The target is the bacterial UPF0102 protein H0U67_09535. Its site consists of a helix, the loop and strand that follow it, a further strand and a patch near the C-terminus.

Target sequence: MSGKVLGDRGEEIAARHLEVQGWTILHRNFRVGHREIDLVVRRDEVVAFVEVKTRAGLGYGHPLEAVTRRKRREIQQVASTWLDRHGHPSDLYRFDAIAVLLPAGGPPVVEHVEDAWRVGF

The binder is a nanobody (VHH), starting from: EVQLVESGGGLVQPGGSLTLSCAASGFTKNIGLMAWYRQAPGKKRELVAGIFETGRISYMDSVKGRFTISRDNAKNSVYLQMNSLRAEDTAVYYCATLLISDDFLKHVWGQGTLVTVSS

All structures and outcomes here are model predictions rather than experimental results. Numbering is sequential along each chain, not by an antibody scheme.

Initially, the binder's CDR2 covers the end of the target helix and its loop, L83 to P89, while CDR3 reaches the helix and the strand at target L92 to F95. Each variant is compared with the parent sequence, the best design so far.

Does S58T/I100T strengthen or weaken the predicted complex? It weakens it. In the parent, binder S58 rests against target P89, and binder I100 against target Q76, S80 and L83. The variant has no reliable pose. Threonine may cover the helix less well than isoleucine, but neither replacement is tested alone.

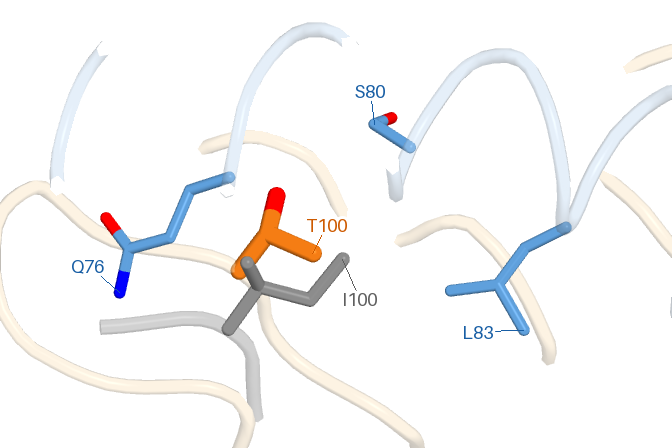
Binder I100T, with the old side chain gray, the new one orange, and target Q76, S80 and L83 blue. The close-ups each come from a single predicted structure, whose polar contacts are dashed; the description keeps to bonds found in a majority of the models.

Does R56K weaken the interaction with the target? Yes, it is predicted to. Binder R56 hydrogen-bonds to the backbone of target L83, D84 and G87, whereas the lysine variant cannot be placed with confidence. Arginine's broad guanidinium group may better span the carbonyls exposed where the helix ends.

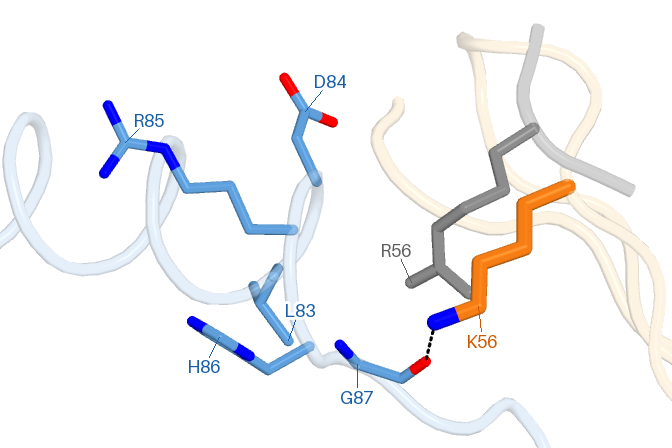
Binder R56K beside target L83 through G87.

True or false: F52Y makes the nanobody a weaker binder. True, predicted binding falls. Binder F52 lies against target L83, G87, H88 and P89. Tyrosine's position is uncertain, but its added hydroxyl may lack room or a polar partner there.

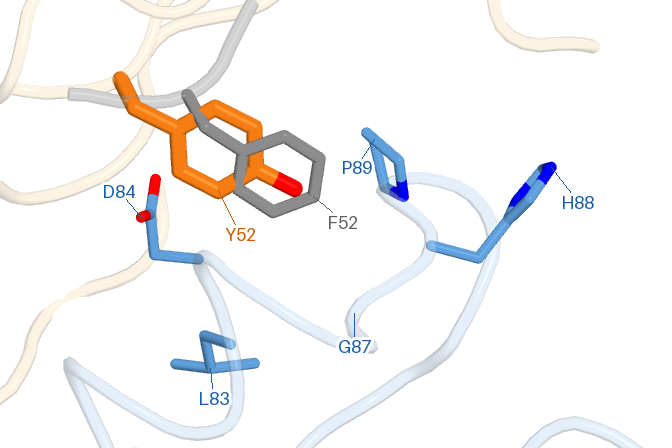
Binder F52Y with target L83, G87, H88 and P89.

Following F104W, how does the binder compare with the parent sequence? It is predicted to bind comparably, and the parent stays. Binder F104 contacts target R118, while tryptophan only grazes target F95. The larger ring appears to offer no net benefit.

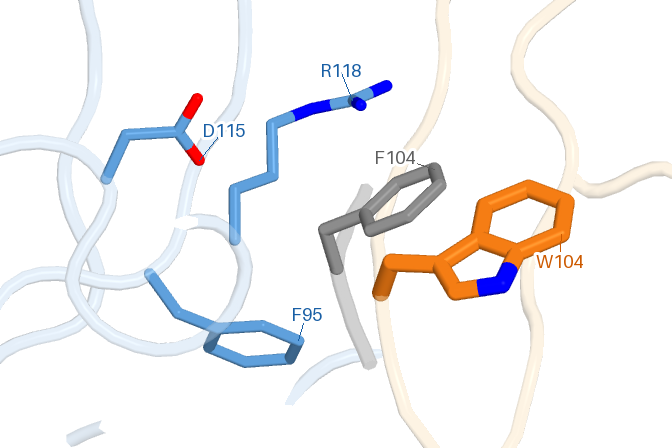
Binder F104W near target F95, D115 and R118.

Say whether F52M/R56W raises binding. It doesn't; it lowers predicted binding. The replacements remove both the ring lying on the target loop and the arginine bonded to the helix end. No dependable pose emerges, and their effects cannot be separated.

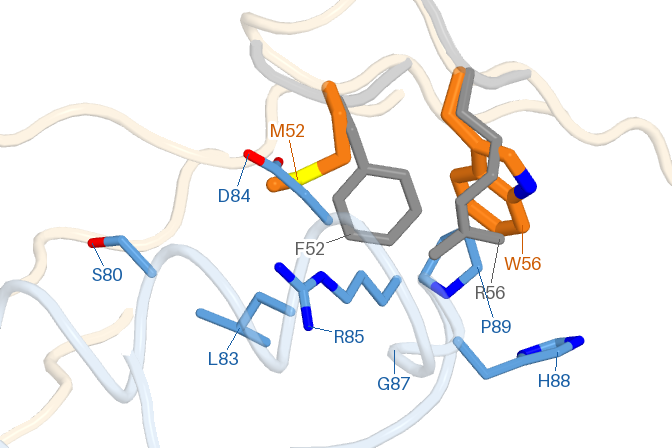
Binder F52M/R56W, laid onto the parent's pose, with target L83, D84, G87 and P89.

Does F52Q strengthen or weaken the modelled complex? It weakens it. Glutamine's contacts are unresolved. Together with the tyrosine result, this suggests that the surface between target L83 and P89 prefers a wholly nonpolar ring.

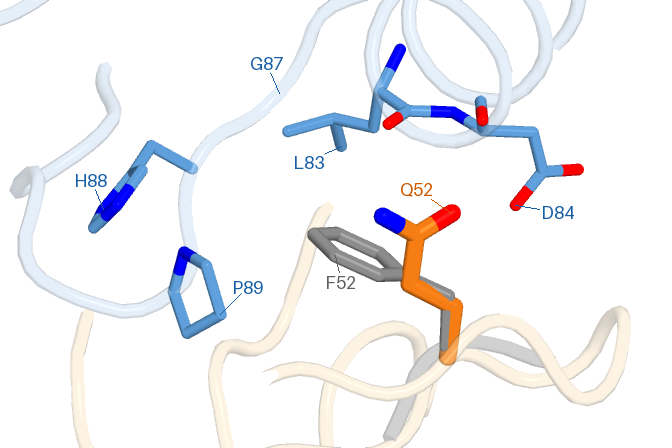
Binder F52Q, overlaid on the parent's pose, near target L83, H88 and P89.

Does R56Y weaken the interaction? Yes, the computed interaction is weaker, with no convincing placement. A rigid ring bearing a hydroxyl probably cannot reproduce arginine's hydrogen bonds to the target backbone.

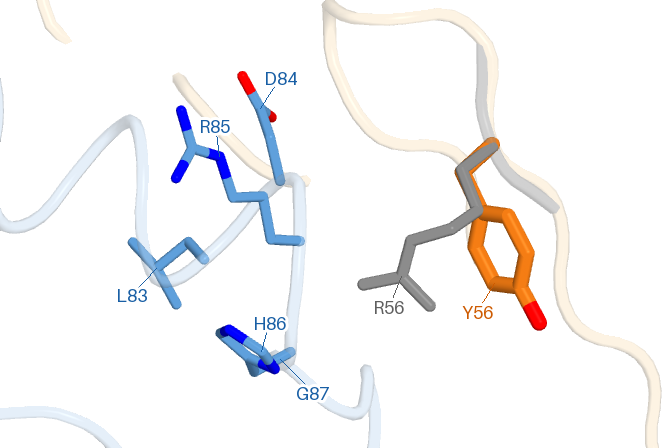
Binder R56Y, superimposed on the parent's pose, beside target L83 through G87.

True or false: L105F makes the nanobody a weaker binder. False, it is predicted to bind more strongly, and the variant becomes the parent sequence. Like leucine, phenylalanine sits against target F49, Y93, R94 and F95, and it may fill this largely aromatic patch better. Its backbone also gains a hydrogen bond to target R118. Elsewhere, binder T54 gains a hydrogen bond to target D84 and binder D103 meets target W117, while binder H107 loses its bond to the backbone of target Y93.

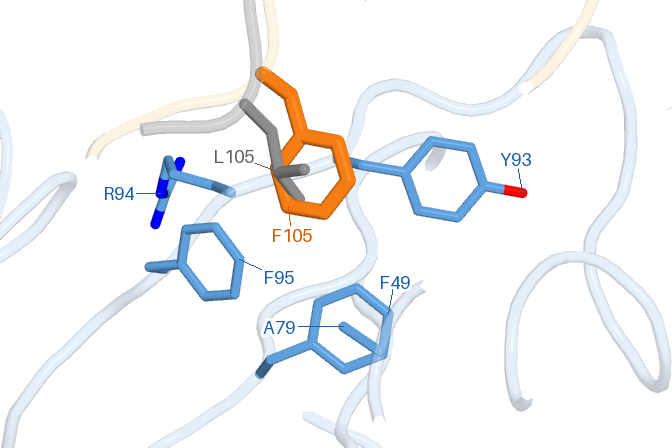
Binder L105F among target F49, A79, Y93, R94 and F95.

Following R56Y, how does the binder compare with this new parent? It is predicted to bind far worse. Arginine's backbone bonds are again given up, and no clear pose results. Binder F105 apparently cannot compensate for that loss.

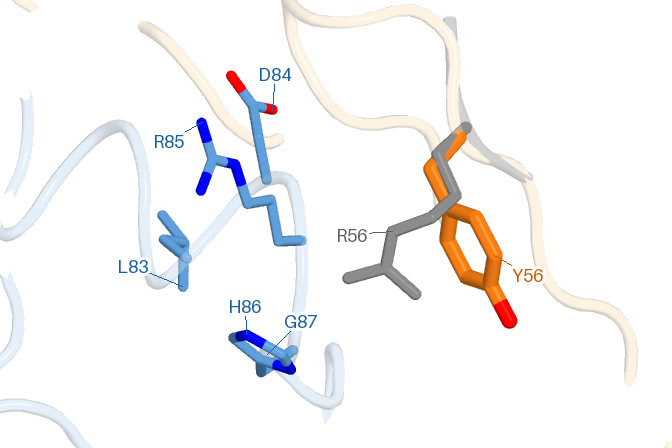
Binder R56Y, laid onto the updated parent's pose, with target L83 through G87.

Say whether T54E/S101D raises binding. It doesn't; predicted binding drops sharply. In the parent, binder T54 hydrogen-bonds to target D84, and binder S101 brushes target Q76 and F95. Glutamate could repel D84, but with an uncertain pose and paired replacements, that remains an inference.

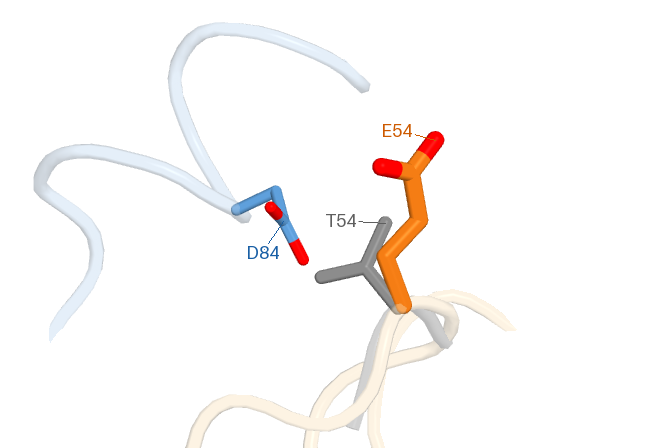
Binder T54E beside target D84.

Does G32L/R56K strengthen or weaken the predicted complex? It does neither, so the parent is kept. Binder G32 skims target L83, and leucine skims target S80 as well. Binder K56 bonds to the backbone of target R85 and G87, where arginine reaches L83, D84 and G87. Binder CDR3 gains contacts with target Q76 and L83 but loses packing against S80, R73 and W117. Lysine can therefore serve in this setting, though whether binder L32 or F105 makes it tolerable is unclear.

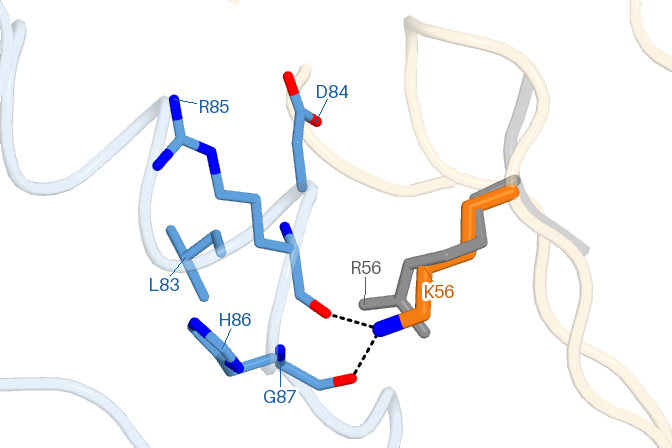
Binder R56K alongside target L83, D84, R85, H86 and G87.

Does R56Q weaken the interaction? Yes, the predicted interaction is much weaker, and the binder cannot be reliably positioned. Glutamine can donate hydrogen bonds, but it is shorter than arginine and neutral, which suggests that reach and positive charge matter at the helix end.

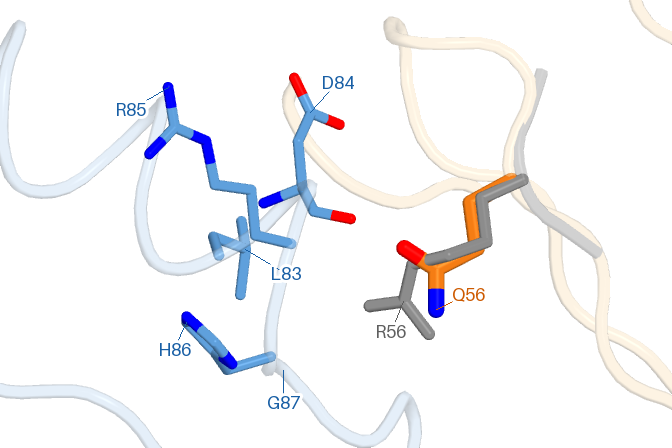
Binder R56Q, overlaid on the parent's pose, near target L83 through G87.

True or false: F104Y/F105Y makes the nanobody a weaker binder. True, it is predicted to be far weaker. The parent's rings meet target R118 and the patch around target F49, respectively; the variant's contacts are undetermined. Burying a hydroxyl at binder position 105 may be costly, although F104Y could also contribute.

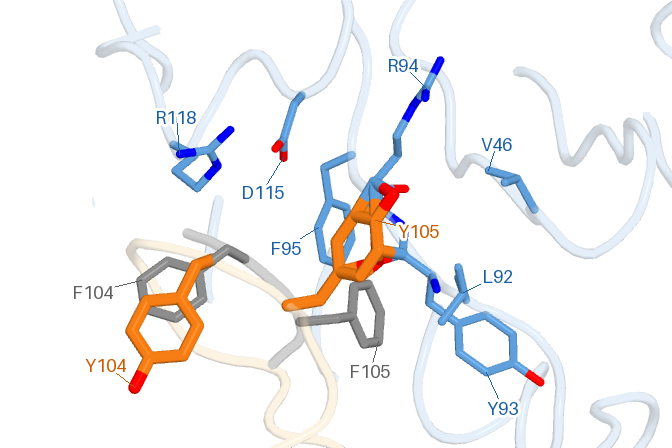
Binder F104Y/F105Y with target Y93, R94, F95, D115 and R118.

Following E53R, how does the binder compare with the parent sequence? It is predicted to bind better, and the replacement is carried forward. Binder E53 hardly reaches target D84, whereas arginine forms a salt bridge with it, plausibly turning repulsion into attraction. The hydrogen bond from binder T54 shifts to the backbone of D84, and binder R56 adds contacts with target R85. Binder L98 and I100 lose their packing against target L83 and S80, respectively.

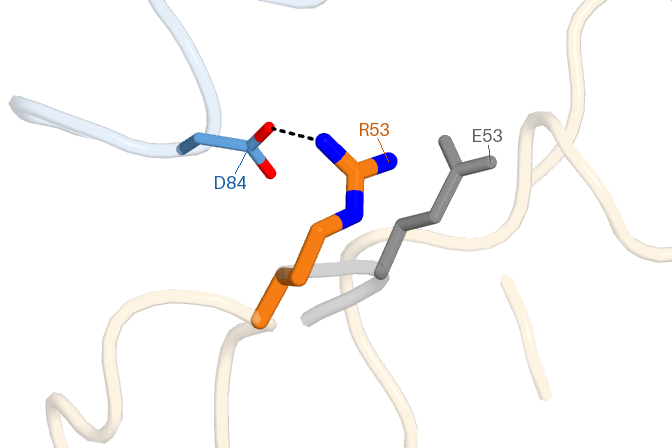
Binder E53R beside target D84.

Say whether K29Y/G32L raises binding. It does in the prediction, and both replacements join the parent sequence. Binder position 29 has no persistent target contact before or after. Binder G32 lightly touches target D84, while leucine grazes target S80 and L83. Binder T54 loses its bond to the D84 backbone, and binder R56 its contacts with target R85. These contacts do not explain the gain.

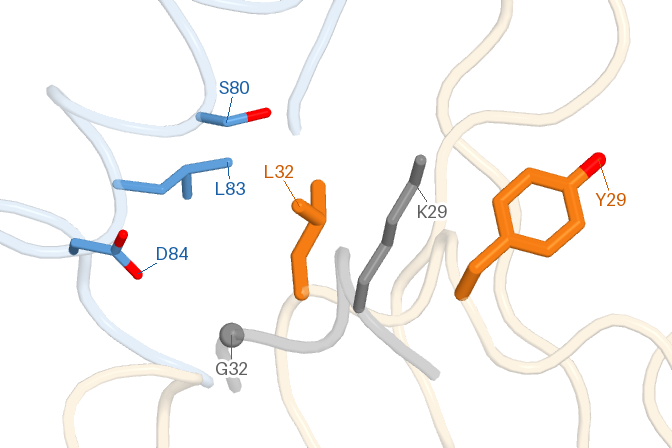
Binder K29Y/G32L with target S80, L83 and D84.

Does T54N/F104V strengthen or weaken the computed complex? It strengthens it, and both replacements are kept. Binder N54 retains threonine's packing against target D84 and adds a hydrogen bond to its backbone. Binder V104 contacts target R118, as phenylalanine does, and binder R53 now leans on target S80. The added bond may help, but neither replacement can be credited alone.

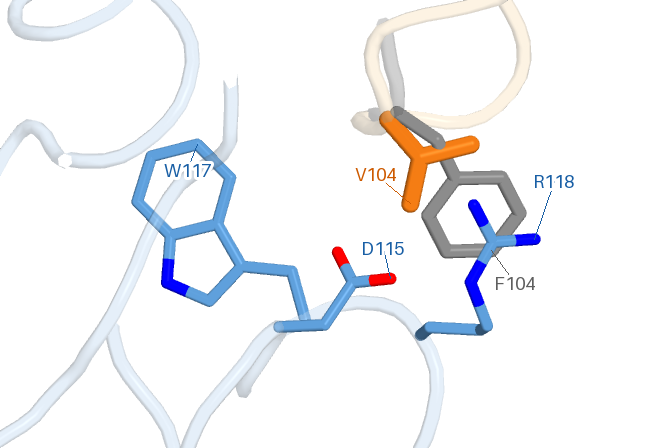
Binder F104V near target D115, W117 and R118.

The best design overall carries K29Y/G32L/E53R/T54N/F104V/L105F and is predicted to bind far better than the start: EVQLVESGGGLVQPGGSLTLSCAASGFTYNILLMAWYRQAPGKKRELVAGIFRNGRISYMDSVKGRFTISRDNAKNSVYLQMNSLRAEDTAVYYCATLLISDDVFKHVWGQGTLVTVSS

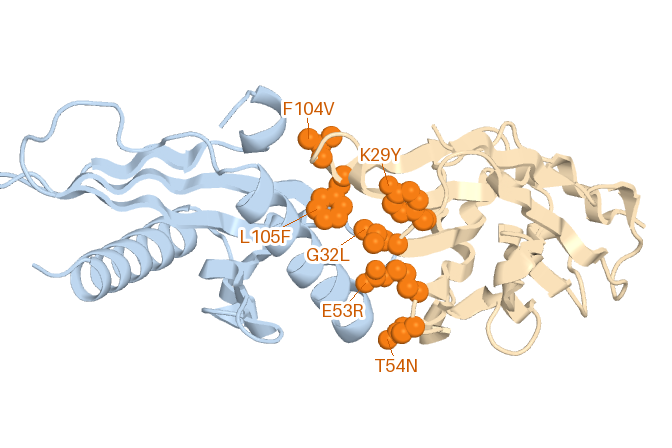
The final complex, with the target pale blue, the binder pale orange and side chains that differ from the start as orange spheres.

The predictions favor a binder that holds both the target's helix end and its aromatic strand patch. In CDR2, they favor phenylalanine at 52 against the target loop and a long, positive hydrogen-bond donor at 56, with arginine more dependable than lysine. Facing target D84, they favor arginine at binder position 53 and, less certainly, a neutral polar residue such as asparagine at 54.

In CDR3, they favor phenylalanine at 105 against target F49, Y93 and F95, while binder position 104 appears not to need a ring. Binder Y29 and L32 are supported only as a pair. Binder L33, Y37 and L47 around target P89, and the salt bridge from binder D103 to target R72, appear in both the starting and final interfaces but are untested.

The predictions disfavor polar groups at binder position 52 and neutral or aromatic residues at 56. On the weaker evidence of paired replacements, they also disfavor threonines at 58 and 100, acidic residues at 54 and 101, and tyrosines at 104 and 105.